# Reading a Minibinder Interface on a DUF2493 Protein

A histidine surrounded by three of the binder's acidic side chains marks this site on the DUF2493 domain-containing protein from Actinomycetes. The binder is a helical miniprotein of 68 residues. All structures and binding effects here come from computation, and none has been measured.

Target sequence: MSDFRRVLVTGSRTWDDEERVAGALLEVRDDALRDGAGGIVVVHGARPEGPDAQASGWCAANGVPVEAHPADRETFGHEAEHVRDQRMVSAGADLCLVFAGPCTSVRCRRPKPHTSHDANACAALASEAGIPVRRWTA

Starting binder sequence: QSPEIWNKLSPAEQRVVTVMSKLREQFLEVYRQELIAEGVSPEEAEAKSIDDYSSDDFDDYVEYVKEQ

The two are predicted to dock like this:
């Protein structure tokens, strides 16, 4: 509905703290209701693990609608995730929640531990589009 | 990419594809040279494709280039 706050969820495929995802979504839904919105809709990239899966589970348990954007690898190959992320951001959101787990890259030049870089790609597009970003790290 | 696939993309999506394709080519060249420096034969290093690396490896490279 037009009075539902759109909440974009993204993050590392390796994020495993489901309670933090649930807590963040509870807080954001409570804020939306307090502000007079009818609720939230959760927008995510439909990954089978990490925050996308955890958010979908929470939404199913709590009666919250999900707008899923799966990557089309058949059409776009290894560009599929980047195309999907841009489409998701272009559809619009009122807030972006980023759950960044540790980096597992063997080629990474940064001192370890540090956050996974795949969580940053979607968040960067959201920030460029003017969407507020809130970030959790593991 | 075929013209049909390209035409399915918005201008913002076309920009992302163009930028990321170029970064992928640069990433592969950088790590080809690192493999050679580590003693891998040039032929074996040349045979590597993007599928031989994790998405975290590529995403780290992208962030590194942006910080320059």
């Amino acid at each position: 509905m037009s009075d539902f706050r759109r909440v974009l969820v993204t993050g590392s495929r390796t994020w495993d703290d489901e309670e933090r995802v649930a807590g963040a979504l509870l807080e954001v839904r409570d804020d939306a209701l307090r502000d007079g919105a009818g609720g939230i809709v959760v927008v995510h990239g439909a990954r089978p693990e990490g925050p996308d899966a955890q958010a979908s589970g929470w939404c199913a348990a709590n009666g919250v609608p999900v707008e899923a954007h799966p990557a089309d690898r058949e059409t776009f190959g290894h560009e599929a995730e980047h195309v999907r992320d841009q489409r998701m951001v272009s559809a619009g959101a009122d807030l972006c929640l980023v759950f960044a787990g540790p980096c597992t890259s063997v080629r990474c030049r940064r001192p370890k531990p540090h956050t996974s870089h795949d969580a940053n790609a979607c968040a960067a597009l959201a920030s460029e589009a003017g969407i507020p970003v809130r970030r959790w790290t593991a | 990419q075929s013209p049909e696939i390209w035409n399915k993309l918005s201008p913002a999506e076309q920009r992302v594809v163009t930028v990321m394709s170029k970064l992928r080519e640069q990433f592969l060249e950088v790590y080809r040279q690192e493999l050679i420096a580590e003693g891998v034969s040039p032929e074996e290093a040349e045979a590597k494709s993007i599928d031989d690396y994790s998405s975290d490896d590529f995403d780290d490279y992208v962030e590194y280039v942006k910080e320059q």

That histidine is the target's His117, which faces binder helix 4 alongside a loop running from Cys103 to Arg110. Binder helices 1 and 2 cover the stretch from Thr75 to Arg87. Residues numbered above 68 belong to the target, as do Arg13 and Arg47; the rest, and all swaps, belong to the binder. Each candidate is compared with the parent sequence, the best design up to that point.

## Polar contacts along helices 2 and 4

What happens with Arg15Thr + Ser55Tyr, given that Arg15 forms a salt bridge with Glu128 and Ser55 hydrogen-bonds to the target's Arg13? The pair is predicted to impair binding. No reliable placement of the binder emerges, so we can only suspect the missing charge or the bulk of tyrosine.

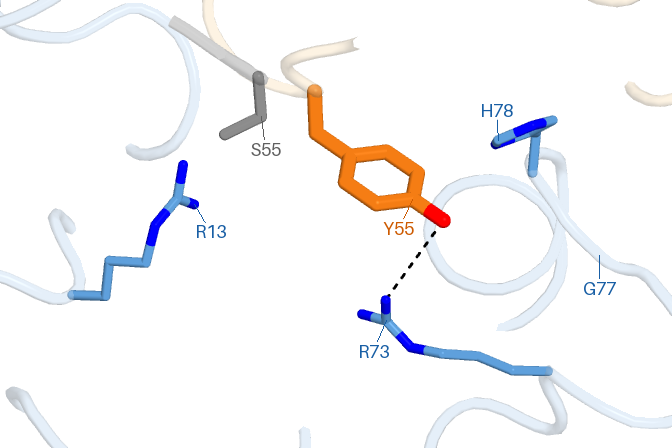
Ser55Tyr is shown near target Arg13, Arg73 and His78, with the old side chain gray, the new one orange and target residues blue. Dashes in these pictures mark polar contacts in a single prediction; the text counts only contacts that most of the models share.

Glu13 rests against Val83, Gln86 and Arg87, pairing its charge with the last. How does Glu13Arg + Tyr61Leu fare, where Tyr61 only grazes Arg109? It is predicted to be deleterious, and the geometry of the complex is uncertain. A positive charge facing Arg87 is a plausible cause.

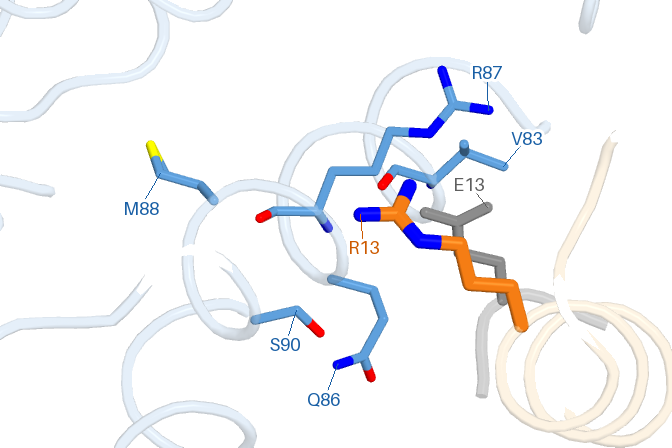
Glu13Arg is overlaid on the parent's pose beside target Val83, Gln86 and Arg87.

Asp56 hydrogen-bonds to Thr104 and touches Ser105, but lies near the similarly charged Asp118, while Phe58 brushes His82. What would you expect of Asp56Arg + Phe58Asn? Predicted binding is impaired, with no dependable structure to inspect. Arginine might complement Asp118 in charge, yet be a poor fit for the loop's hydrogen-bond donors.

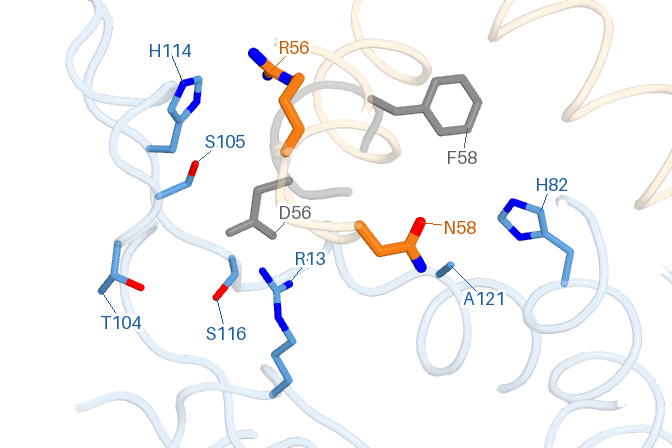
Asp56Arg + Phe58Asn appears with target His82, Thr104, Ser105 and Ser116.

Does Glu13Asp, which shortens the acid facing Val83, Gln86 and Arg87, make a difference? It is predicted to be neutral and is not carried forward. Asp13 keeps the salt bridge to Arg87 while its packing shifts to Phe76, suggesting that charge matters more than length here.

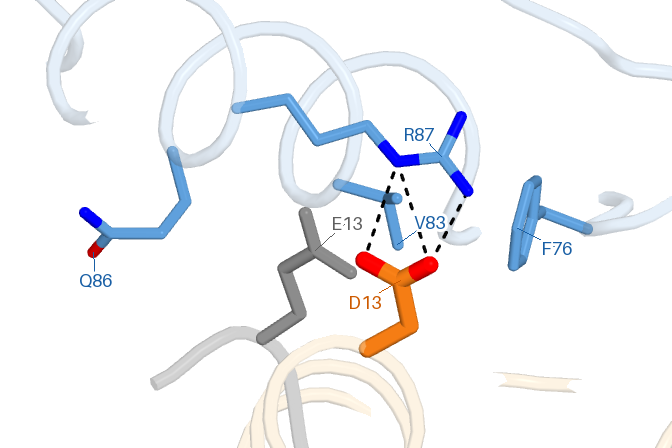
Glu13Asp is drawn among target Phe76, Val83, Gln86 and Arg87.

Arg24 lies against His78, bonds to its backbone and pairs with Glu79. Asp57 hydrogen-bonds to Ser105 and the backbone of Arg107. Where does Arg24Asn + Asp57Leu leave us? This candidate is predicted to be deleterious. Its contacts cannot be assigned with confidence, but asparagine lacks arginine's reach and charge, and leucine's side chain cannot form hydrogen bonds.

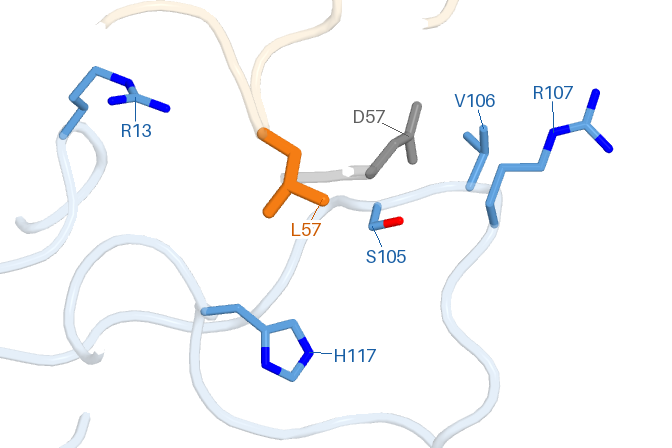
Asp57Leu is superimposed on the parent's pose near target Ser105, Val106 and Arg107.

And Ser21Gln + Arg24Leu, which changes both a hydrogen-bond partner and the salt-bridge partner of Glu79? It is predicted to impair binding, leaving no trustworthy arrangement. Both candidates lacking Arg24 fit the idea that Glu79 needs a positive neighbour, although neither tests that alone.

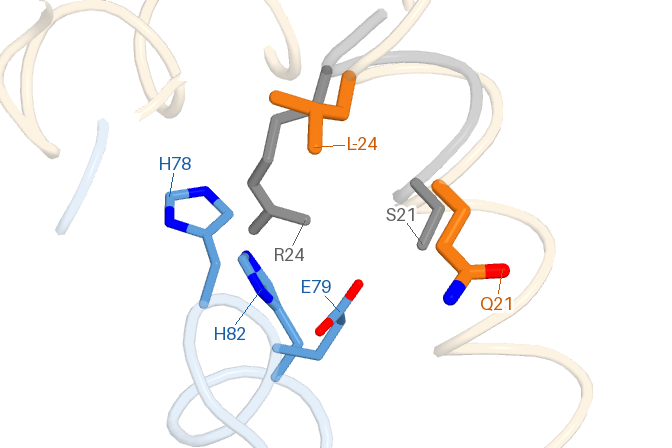
Ser21Gln + Arg24Leu is shown facing target His78, Glu79 and His82.

## The Phe76 patch and the His117 face

Val17 in helix 2 touches only Glu79, and Asp59 in helix 4 sits against His117 and Asp118. What follows from Val17Tyr + Asp59Asn? The pair is predicted to improve binding greatly and enters the parent sequence. Tyr17 spreads across Phe76, Glu79 and Val83, Asn59 keeps the old packing, and Ser55 gains a hydrogen bond to Asp118. The ring probably covers surface that valine cannot reach, while the amide removes a negative charge beside Asp118. Either or both could account for the gain.

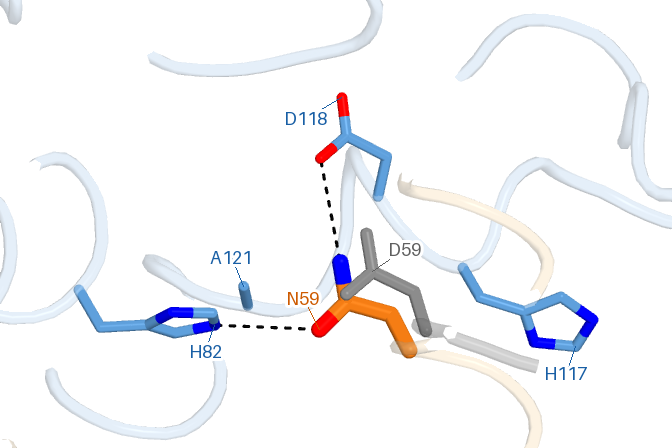
Asp59Asn appears beside target His82, His117 and Asp118.

Glu63 pairs with Arg110 and hydrogen-bonds to His117 and Asn120. How does Tyr17Val + Glu63Asp compare, shortening that acid and removing the ring from Phe76 and Val83? The predicted effect is deleterious. Val17 reaches only Glu79, and Asp63 keeps its hydrogen bonds but loses the salt bridge, so lost reach may matter at either position.

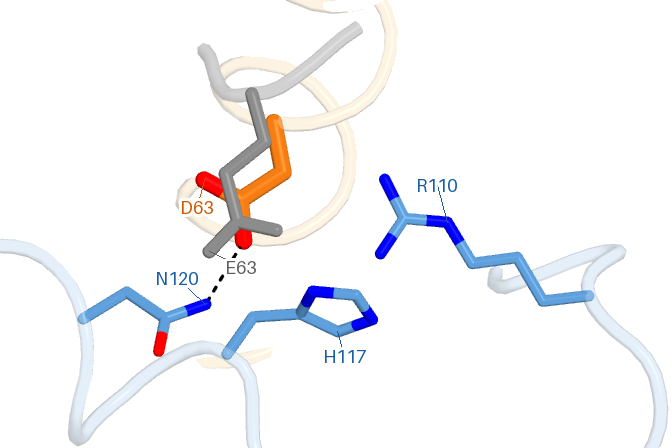
Glu63Asp is drawn with target Arg110, His117 and Asn120.

Ile5 in helix 1 leans on Thr75 and Phe76, and Glu13 still pairs with Arg87. What about Ile5Leu + Glu13Tyr? Binding is predicted to be impaired. Leu5 scarcely reaches Thr75, and Tyr13 lies against Gln86 and Arg87 without a salt bridge. This fits a preference for an acid at position 13, though leucine's different branching may also cost packing.

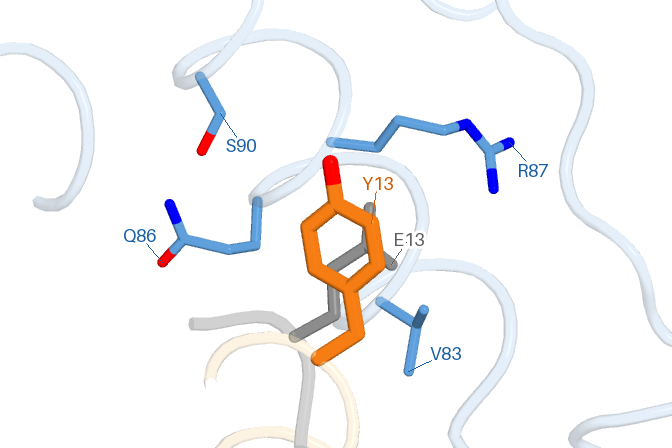
Glu13Tyr is shown near target Val83, Gln86 and Arg87.

Lys8 by now only skims Arg87, whereas Tyr17 covers Phe76, Glu79 and Val83. Which way does Lys8Asn + Tyr17Val go? It is predicted to be deleterious. Asn8 makes no persistent contact, and Val17 retains only Glu79. Since the lysine had so little contact to lose, the missing ring is the likelier cause.

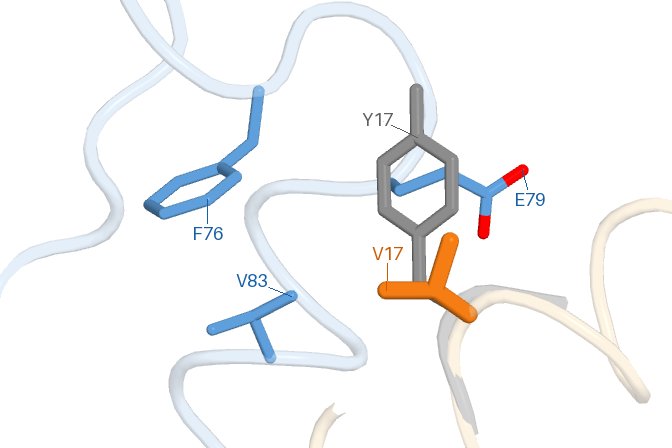
Tyr17Val appears against target Phe76, Glu79 and Val83.

## The Thr104 loop and the binder's N-terminus

Asp56 now hydrogen-bonds to the backbones of Thr104, His117 and Asp118 and to the side chains of Thr104 and Ser116. Asp60 touches Cys108 and His117 and pairs with Arg110. What does Asp56Glu + Asp60Ala do? It is predicted to be strongly beneficial, and both swaps are carried forward.

Glu56 keeps the backbone bonds and the bond to Ser116, and nestles against Cys103 through Ser105 and Ser116 through Asp118. Ala60 stays on His117 without the salt bridge. Glutamate's extra methylene may fill this niche well enough to offset the nearby charge of Asp118, and alanine may ease the crowding of acids on helix 4. Their shares cannot be separated.

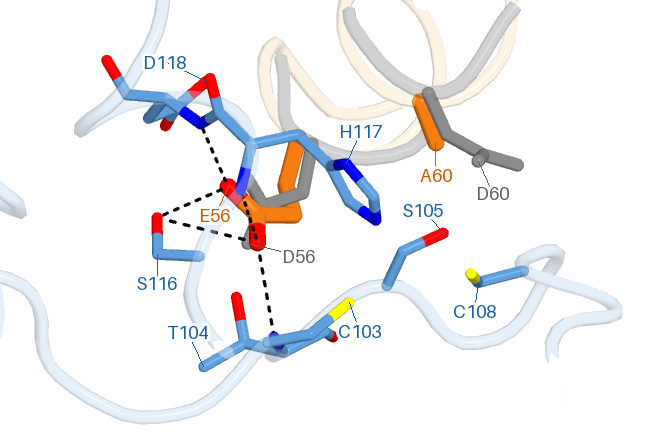
Asp56Glu + Asp60Ala is shown with target Cys103, Thr104, Cys108, Ser116, His117 and Asp118.

At the binder's tip, Gln1 hydrogen-bonds to the backbone of Thr75. Does Gln1Met matter? This single swap is predicted to improve binding and joins the parent sequence. Met1 settles on Phe76, and elsewhere Ala60 gains contact with Cys108. A flexible nonpolar chain against an aromatic ring plausibly offers more than a hydrogen bond that water could replace.

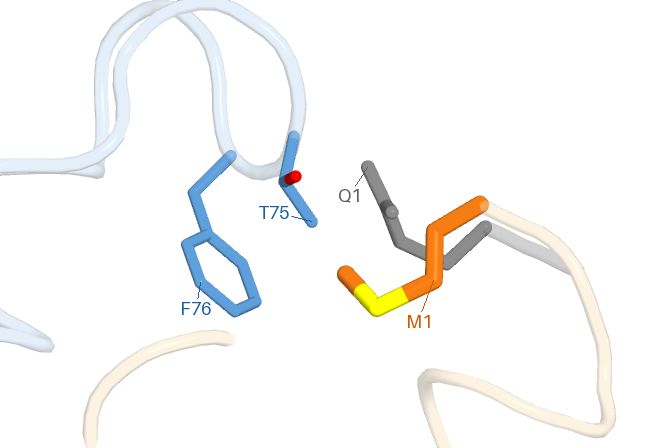
Gln1Met is drawn beside target Thr75 and Phe76.

## Helix 4 and the partners of Phe76

Ser55 hydrogen-bonds to the target's Arg13 and Asp118. How would Ser55Arg be received? It is predicted to impair binding. Arg55 finds a salt bridge with Glu81, but also approaches the target's Arg13, Arg47 and Arg73, while Glu34 and Glu38 lose their bridges to Arg107. Repulsion from that arginine cluster probably outweighs the new pairing.

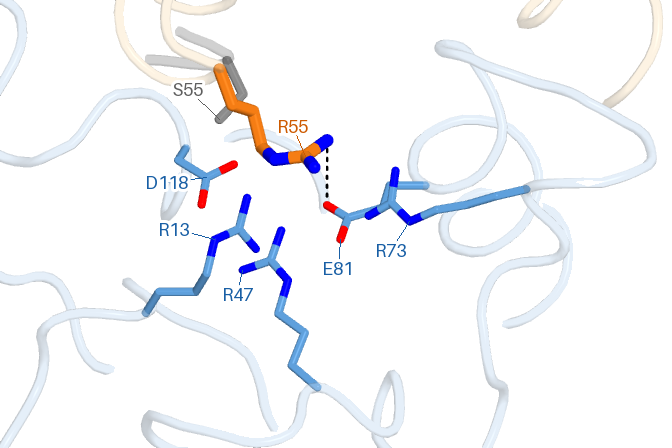
Ser55Arg appears among target Arg13, Arg47, Arg73, Glu81 and Asp118.

Phe58 rests on His82, and Asn59 hydrogen-bonds to His82 and Asp118. What is your guess for Phe58Pro + Asn59Asp? The pair is predicted to be severely deleterious, and the binder has no convincing placement. Proline may distort helix 4 as well as removing the ring, and aspartate returns a negative charge to the neighbourhood of Asp118.

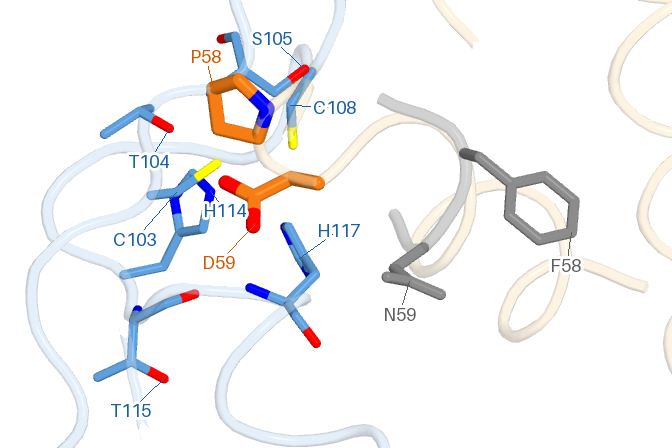
Phe58Pro + Asn59Asp is overlaid on the parent's pose with target Thr104, Ser105, Cys108 and His117.

Glu56 holds its network around Thr104 and Ser116, while Asp57 bonds to Ser105 and touches Arg107. What comes of Glu56Leu + Asp57Glu? It is predicted to impair binding greatly. No reliable structure shows why, but leucine cannot accept the hydrogen bonds that glutamate does, and a longer acid at position 57 may be misaligned with Ser105.

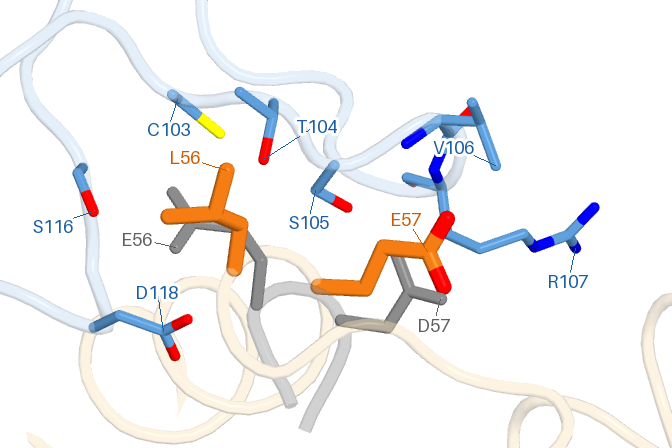
Glu56Leu + Asp57Glu is placed on the parent's pose near target Thr104, Ser105, Arg107 and Ser116.

With Met1 on Phe76 and Glu63 linking Arg110, His117 and Asn120, how does Met1Trp + Glu63Asp turn out? A large deleterious effect is predicted. Trp1 touches both Thr75 and Phe76, but Asp63 keeps only His117, and the salt bridges to Arg107 disappear. As before, the shorter acid misses Arg110, though tryptophan's bulk could also contribute.

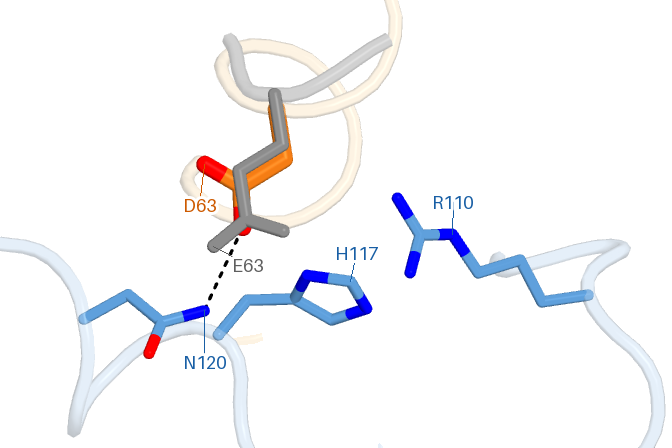
Glu63Asp is shown facing target Arg110, His117 and Asn120.

What if Tyr17Val + Asn59Leu replaces both the ring over Phe76 and Val83 and the amide bonded to His82 and Asp118? The candidate is predicted to impair binding. Val17 contacts only Glu79, and Leu59 sits against His117 and Asp118 without those hydrogen bonds. Reduced packing and lost polar bonds are both credible explanations.

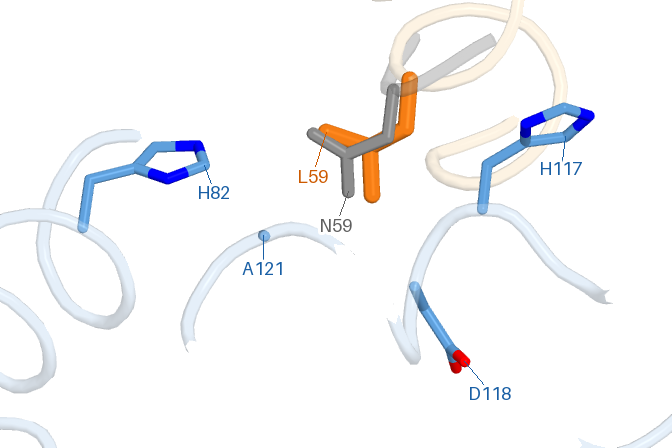
Asn59Leu is drawn near target His82, His117 and Asp118.

Tyr64 makes only glancing contact with Arg110, while Tyr17 spans Phe76, Glu79 and Val83. How does Tyr17Val + Tyr64Glu rank? It is predicted to be deleterious. Glu64 forms no salt bridge and remains at the fringe of Arg110, and Val17 again touches just Glu79. The lost ring at position 17 seems the main cost.

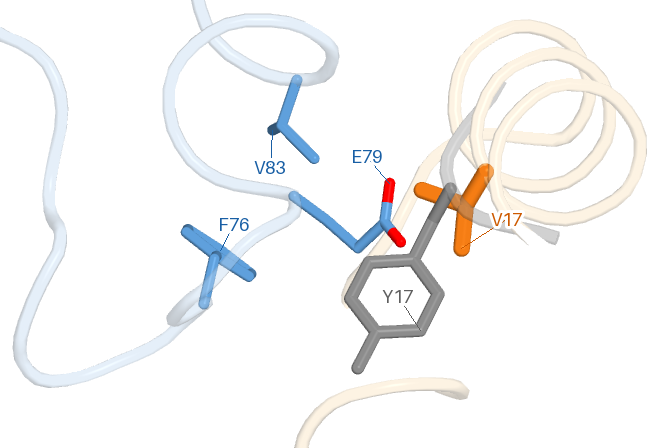
Tyr17Val is shown beside target Phe76, Glu79 and Val83.

## The whole interface

The best design carries Gln1Met + Val17Tyr + Asp56Glu + Asp59Asn + Asp60Ala and is predicted to bind far better than the start, with a confidently modelled interface.

Its sequence: MSPEIWNKLSPAEQRVYTVMSKLREQFLEVYRQELIAEGVSPEEAEAKSIDDYSSEDFNAYVEYVKEQ

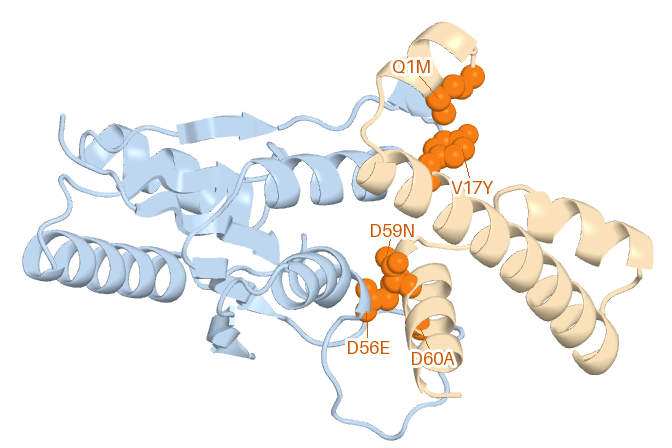
The final complex shows the target in pale blue and the binder in pale orange, with side chains that differ from the start as orange spheres.

What, then, does this target want? Around Phe76 and Val83, the predictions favor nonpolar and aromatic cover from Met1, Ile5, Leu9 and Tyr17. Only the methionine's benefit is isolated, but every candidate returning position 17 to valine falls behind its parent. Beside this patch, they favor an acid of either length at position 13 for Arg87, and Arg24 for His78 and Glu79.

On helix 4, the predictions favor polar side chains of well-matched length: a small serine at 55, glutamate at 56 between Thr104 and Ser116, aspartate at 57 for Ser105, a neutral amide at 59 beside Asp118, and glutamate at 63 reaching Arg110, His117 and Asn120. Phe58 and Ala60 supply packing among them.

The predictions argue against positive charge near the target's arginines, as at positions 13 and 55. With less certainty, because the swaps come in pairs, they also discourage proline within helix 4, a shorter acid at 63, and leucine in place of the hydrogen-bonding side chains at 24, 56, 57 and 59.